User: The target is Methylated-DNA-[protein]-cysteine S-methyltransferase DNA binding domain-containing protein, from Apilactobacillus.

Target sequence: MEKLYWDQVEYQKQKIYFTCTRKGINFINNPNTGISNIYNFYPKLDAEFVFNRRETEEYKIQLREYIDGTRKHFEVPVDLSTSKLNEQIYQKINDIDYGDTMDIKEFCDTYDFKEVDVQDAVVTNPLILIIPTHRILNVDYSEGYRKVADFKNLLLDLERK

Starting binder: MRRFSADEDIRAMEQFVADFKSDFQYNASGKSGDFFRPISPETLARFLRNLLRLIPSLRRRLR

The two are predicted to dock like this:
């Protein structure tokens, strides 16, 4: 049974839970969705949830620095389990600098992705903040992702300062 | 983590369990907007069982 170390950071009175393994951070919960959402990203997850400050403290520090506007780049290990296609999409999204944005159609034309694939990768991002999918504009959130869109706008406002 | 912060740790774990339980009750109500699928009772039971193992361990360290 794998261990998941968890903690939380707070942004504007919203709890953002996150989890990590010994390999790296693997999940950051969108605060406008429920913490049980981790099982939507990892449906075969069979893990022991462990509260241990020593295992989570570096991630918590960097997340807090990002939230308070003093960190623009994350320097933490990532333990992401996703499709090869999503890995390729996230790689190019990571190239969009802090404070910059890119329209979804422009992004797809530039990197030769299908819009439907990028849209899916953005709305199902398991590592918000670290994988900056909030920087992709004109994503369709109408299929039950409206609360994800609300938090995206907070992140865009944070980065414009 | 085993000293005066153990009470804070217990409260944090209790809040984590409460938040998880509240989210499951919301899903069961049929308000599914931001959830991709319901959490199965087996998954929830496994989660709660694992979390409850940790709470008694932390309380023993206060003694």

Model: All the structures and binding changes here come from a computational model that scores predicted interfaces, and none is measured.

User: What does F16→N + F20→I + R37→E do to the binder?

Model: The variant is inferior to the start by the score, with no reliable pose. On the binder's first helix, F16 lies against target W6, Y17, I35 and F49, and F20 against target I35, S36 and Y39. Removing both rings probably leaves that largely hydrophobic surface poorly covered, though the charge reversal at loop position 37 may contribute.

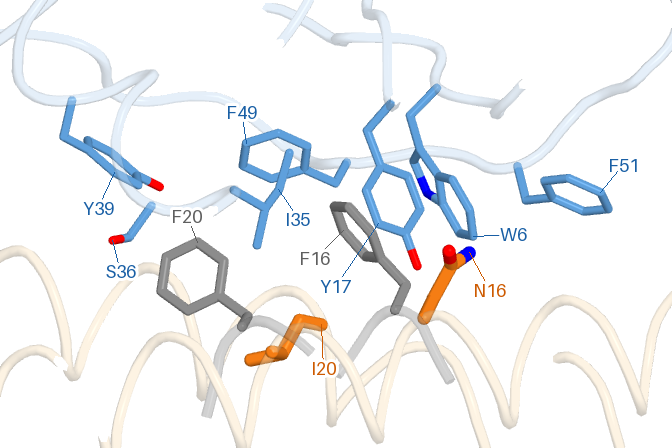
F16→N and F20→I overlaid on the earlier pose near target W6, Y17, I35 and F49, with old side chains gray, new ones orange and target residues blue. These views use one predicted model apiece and draw its polar contacts as dashes; a bond that most other predictions lack is treated as absent in the text.

User: And D23→N alone?

Model: By the score it is inferior, and its placement is uncertain. Binder D23, on the first helix, hydrogen-bonds to target S36 and its backbone. Asparagine is similar in size but neutral, which suggests that the site prefers a charged hydrogen-bond acceptor.

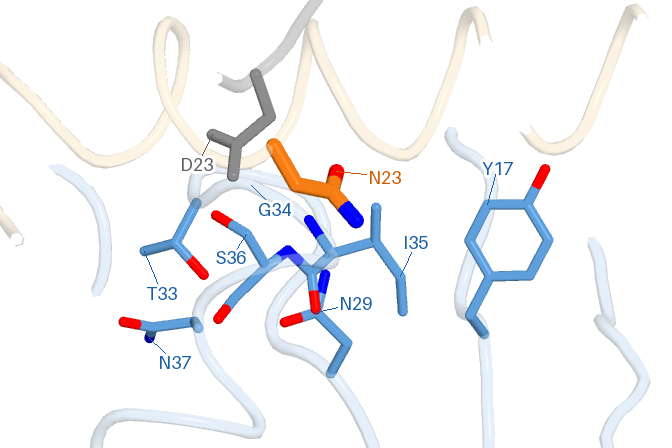
D23→N overlaid on the earlier pose beside target G34, I35 and S36.

User: What about I39→L, in the binder's loop?

Model: It is far superior by the score and becomes the best design so far. Isoleucine touches target S36 and Y39, while leucine keeps only the tyrosine. Binder T43 and R46 gain contacts with target P43 and K44, although others go, including binder R46's salt bridge to target D46. Moving the side-chain branch away from the backbone may let the loop and second helix settle better.

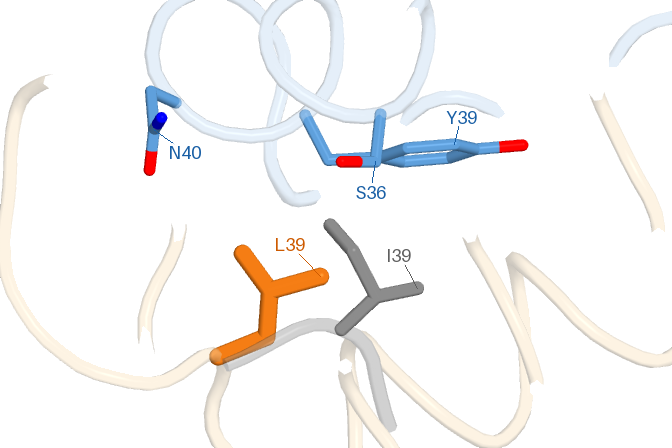
I39→L beside target S36, Y39 and N40.

User: How does S5→A + F35→V + L54→F fare?

Model: The score rates it far inferior to the best design so far. Binder position 5 loses a faint contact with target R53, V35 adds target Y145 and K147 to its contact with T33, and position 54 trades target F49 for W6. Binder F20 also leaves target Y39, and binder T43 leaves target P43. These losses may outweigh the gains, but no single change can be blamed.

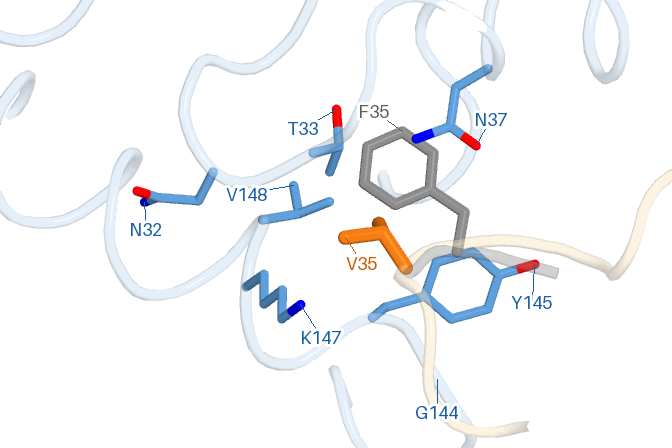
F35→V near target T33, Y145 and K147.

User: What happens with N50→G, in the second helix?

Model: This variant is superior by the score, so G50 stays. The asparagine hydrogen-bonds to target Y39 and the backbone of target L45 and A47, whereas glycine hardly reaches the surface. However, binder R46 now bonds to the backbone of target P43, and binder R49 forms a salt bridge with target D46. Removing the side chain may give these neighbors a better approach.

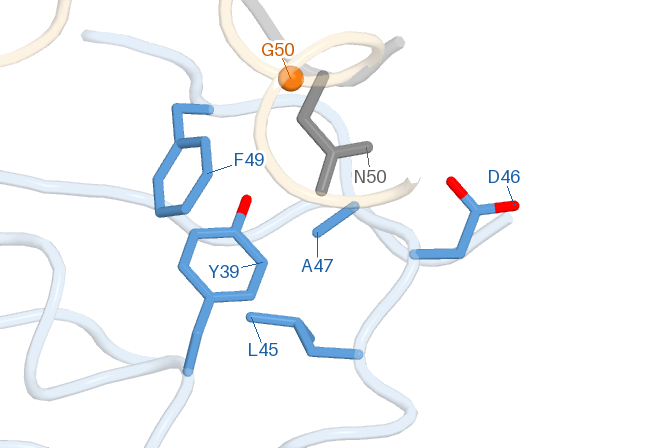
N50→G near target Y39, L45 and A47.

User: And L39→K + T43→A + R53→E + R61→K?

Model: It comes out far inferior by the score, with no dependable pose. Binder L39 and T43 normally rest against target Y39, binder R53 pairs with target D46, and binder R61 bonds to the backbone of target F51. Glutamate at 53 would face the acidic target D46 and E48, so repulsion is plausible, though the four changes are not separated.

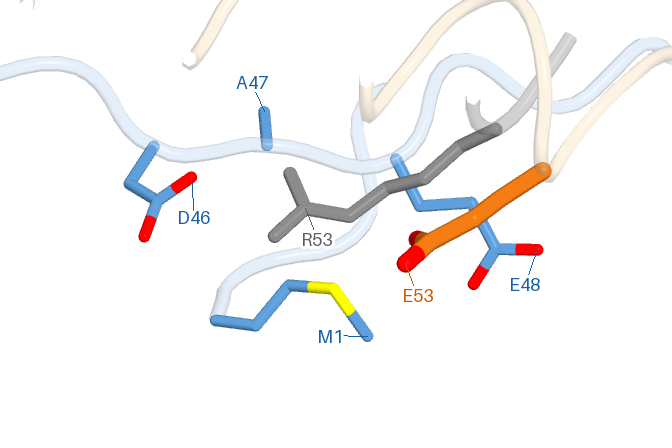
R53→E overlaid on the earlier pose near target M1, D46, A47 and E48.

User: What does D23→N + F36→W + F47→L + L54→F give?

Model: A variant far inferior by the score, which the model cannot place with confidence. Before the changes, binder D23 bonds to the backbone of target I35 and S36, while binder F36, F47 and L54 meet target G34, Y39 and F49, respectively. D23→N is unfavorable alone, so it probably contributes, but the resized hydrophobic residues may too.

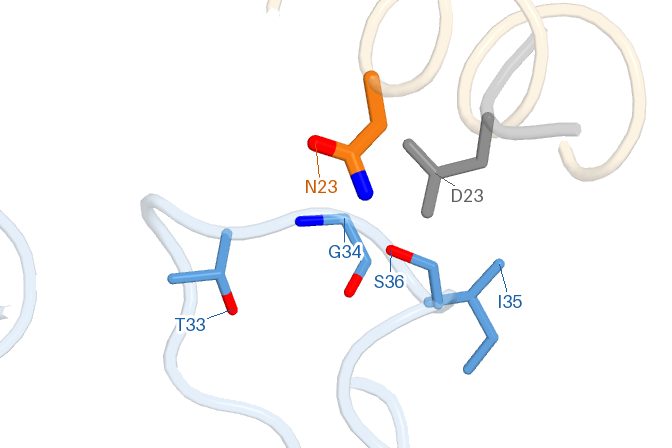
D23→N overlaid on the earlier pose beside target G34, I35 and S36.

User: What about R53→P by itself?

Model: By the score it is far inferior, and no convincing pose emerges. Binder R53 touches target M1 and E48, pairs with target D46 and bonds to the backbone of target A47. Proline offers neither the charge nor the reach, and may also kink the second helix.

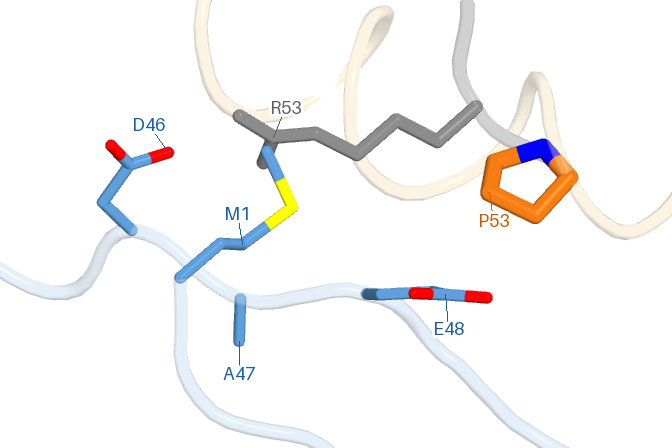
R53→P near target M1, D46, A47 and E48.

User: How about E8→Q + M13→H + F20→I + R61→N?

Model: The score puts this far inferior to the best design so far. Binder position 8 still just brushes target R53, but N61 loses the bond to target F51. H13 only grazes target W6, where methionine covers both W6 and F51. I20 scarcely reaches target I35, where phenylalanine spans I35, Y39 and F49. Thinner hydrophobic coverage is a likely cause.

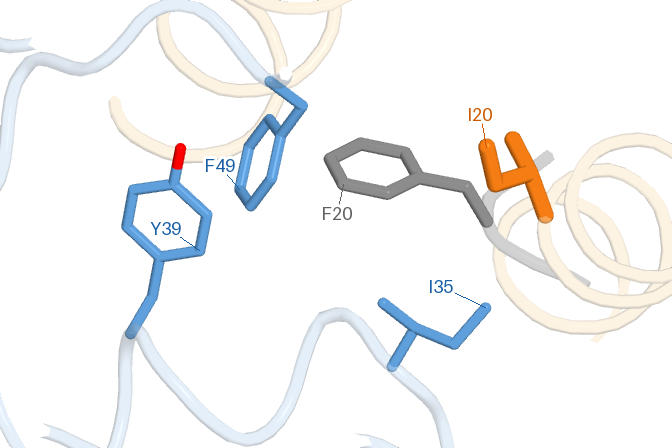
F20→I near target I35, Y39 and F49.

User: And D23→K?

Model: Lysine is far inferior by the score and leaves the pose unresolved. Binder D23 bonds to the backbone of target I35 and S36, presumably accepting hydrogen bonds from its NH groups. Lysine's side chain cannot accept them and asparagine does so more weakly, which would fit both results.

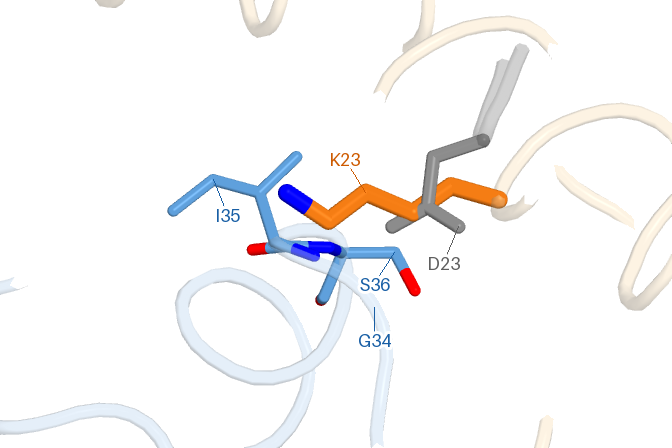
D23→K overlaid on the earlier pose beside target G34, I35 and S36.

User: What comes of Q15→I + F16→Y + F20→L + R37→T?

Model: The combination is far inferior by the score and lacks a trustworthy pose. Binder Q15 only skims target K15 and Y17, and binder R37 bonds to target Y145. The likelier trouble is in the hydrophobic patch around target I35 and F49, where position 16 acquires a polar hydroxyl and position 20 loses its ring.

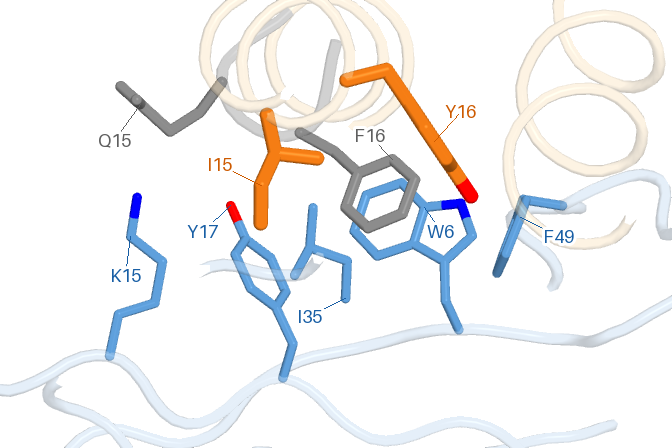
F16→Y and Q15→I overlaid on the earlier pose near target W6, K15, Y17, I35 and F49.

User: What does R37→A do alone?

Model: It is level with the best design so far by the score and is not kept. The hydrogen bond to target Y145 gives way to a light touch on target N40. Binder F36 gains target F41, while binder D34 loses target K147. The arginine appears dispensable, which points toward the other changes in the earlier variants that replace it.

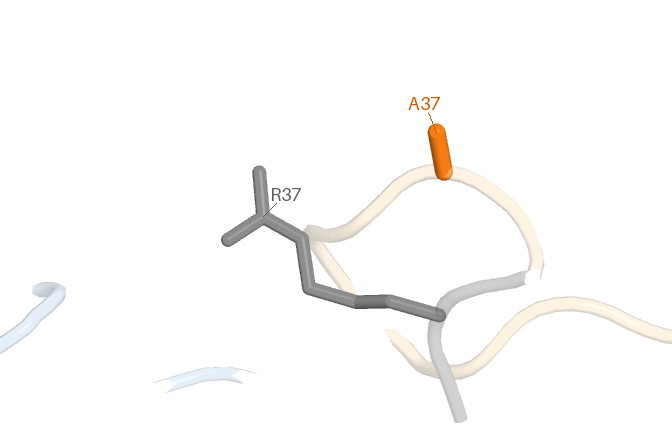
R37→A with the old binder overlaid on the new pose and no target residue close enough to draw.

User: And M1→L + F4→Y + F35→G?

Model: Together they are superior by the score, and all three carry forward. Binder position 1 stays off the target, while Y4 gains a contact with target R53. G35 gives up side-chain contact with target T33 and makes a backbone-to-backbone hydrogen bond with target G144. Glycine's flexibility may allow that approach, though Y4 could equally explain the gain.

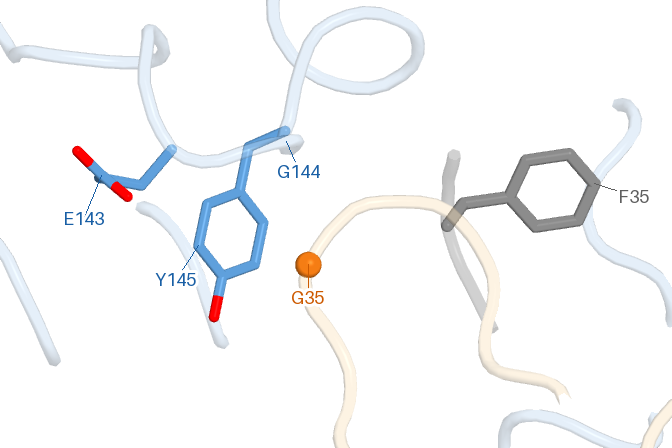
F35→G near target E143, G144 and Y145, with the old binder overlaid on the new pose.

User: How does A12→T + Q15→E + F47→M + L62→R do?

Model: The score finds it superior, making it the best design so far. Binder T12 reaches target W6 and F51, where alanine only brushes W6, and binder E15 turns a faint contact into a salt bridge with target K15. M47 preserves the contacts with target S36 and Y39, and position 62 remains clear of the target. Fuller packing and the charge pair are plausible contributors.

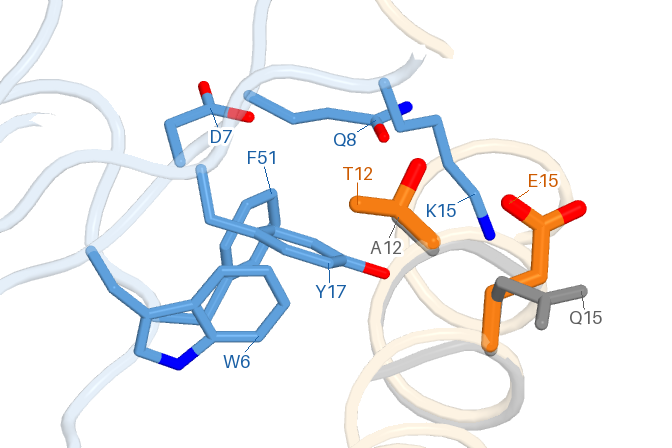
A12→T and Q15→E near target W6, K15, Y17 and F51.

User: What about N27→L + S57→A?

Model: The pair is superior by the score and is retained. Binder position 27 gives up its hydrogen bond to target S36, and position 57 has no lasting target contact either way. Binder D23 also loses target S36, while the loop adds contacts with target G34 and Y145. These contacts do not clearly explain the gain. Both new residues favor helices, which might steady the binder.

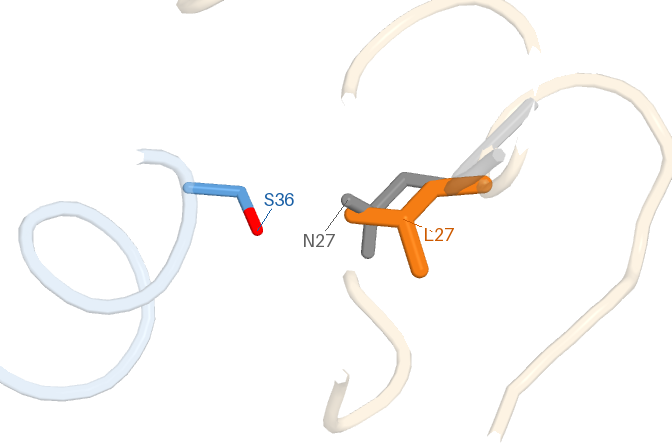
N27→L beside target S36.

User: And M13→Q?

Model: Glutamine is inferior by the score. It still lies against target W6 and F51, but a polar amide probably suits those rings less well than methionine does. Two hydrogen bonds also disappear, from binder Y4 to target R64 and from binder G35 to target G144.

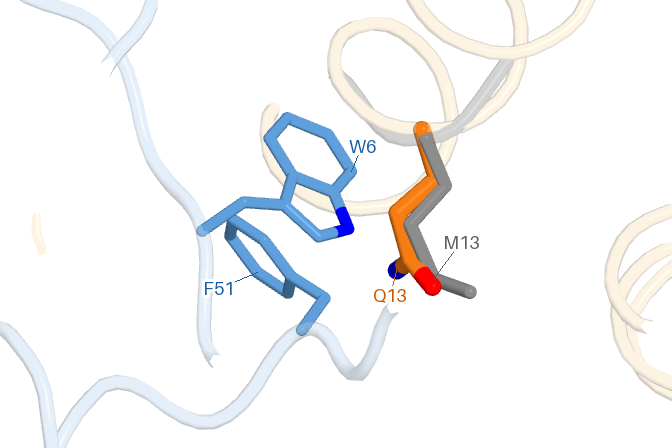
M13→Q beside target W6 and F51.

User: What is the result of F16→I + L27→F + F36→Y + L39→R?

Model: By the score, it is far inferior to the best design so far. Binder I16 keeps target W6 and I35 but loses Y17 and F49. F27 is out of contact, and position 36 shifts from target G34 to T33. R39 bonds to target N40 but leaves target Y39. Binder D23 also swaps its bond to the target I35 backbone for one to S36. Lost packing against the target's aromatic rings may be the main cost.

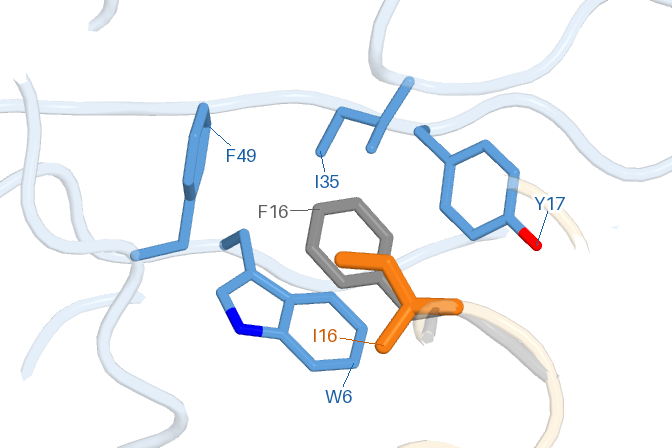
F16→I near target W6, Y17, I35 and F49.

User: How about R61→K alone?

Model: The score is essentially unchanged, and R61 stays. By now the arginine only grazes target F51, and lysine makes no lasting contact, so there seems little to lose.

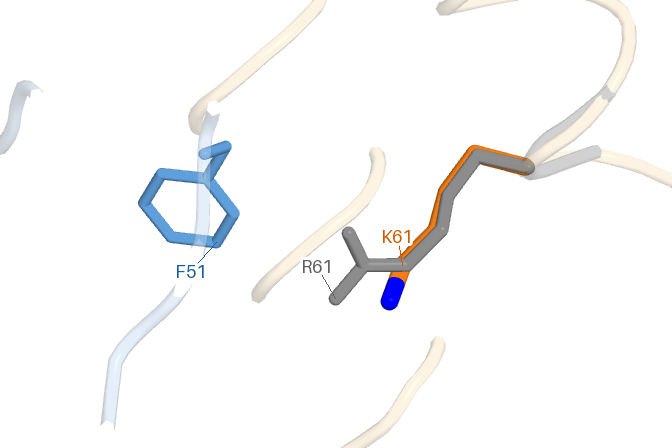
R61→K near target F51.

User: And L1→Y?

Model: It ties by the score, so L1 remains. Neither side chain holds a stable contact with the target from this end of the binder.

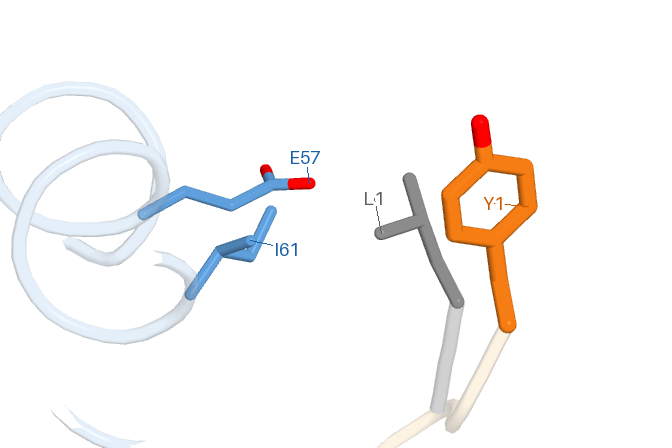
L1→Y with target E57 and I61.

User: Which design is best overall, and what does this target want?

Model: The best carries M1→L + F4→Y + A12→T + Q15→E + N27→L + F35→G + I39→L + F47→M + N50→G + S57→A + L62→R. It is far superior to the start by the score, and its predicted interface is confident.

Its sequence is: LRRYSADEDIRTMEEFVADFKSDFQYLASGKSGDGFRPLSPETLARMLRGLLRLIPALRRRRR

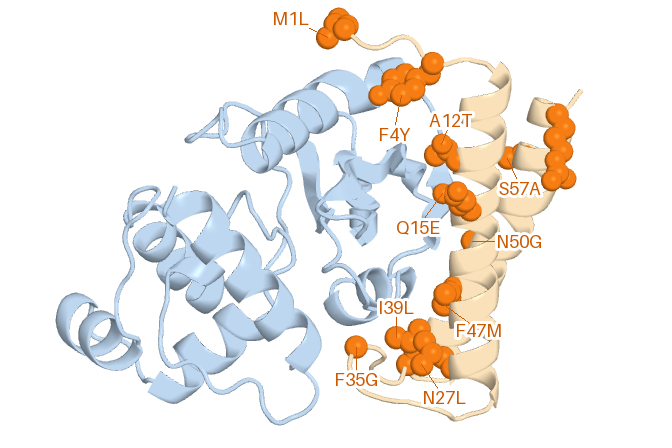
The whole final complex, with the target pale blue, the binder pale orange and side chains that differ from the start shown as orange spheres.

The predictions favor a hydrophobic first-helix face, with binder M13, F16 and F20 covering target W6, Y17, I35, Y39, F49 and F51. Around it they favor complementary charges: binder D9 at target R53, binder E15 and D19 at target K15, and binder R49 and R53 at target D46. Binder D23 supplies an acidic acceptor for the backbone of target I35.

In the loop and second helix, the predictions favor leucine at binder position 39 against target Y39, T43 against target P43, and glycine at 50. Binder Y4, T12, E15, G35 and M47 have support only as parts of combinations, while positions 1, 37 and 61 tolerate the single changes tried.

The predictions argue against asparagine or lysine at binder position 23, glutamine at 13 and proline at 53. They also discourage replacing F16 or F20, or putting a positive charge at 39 or a negative one at 53, though that evidence comes only from combined changes.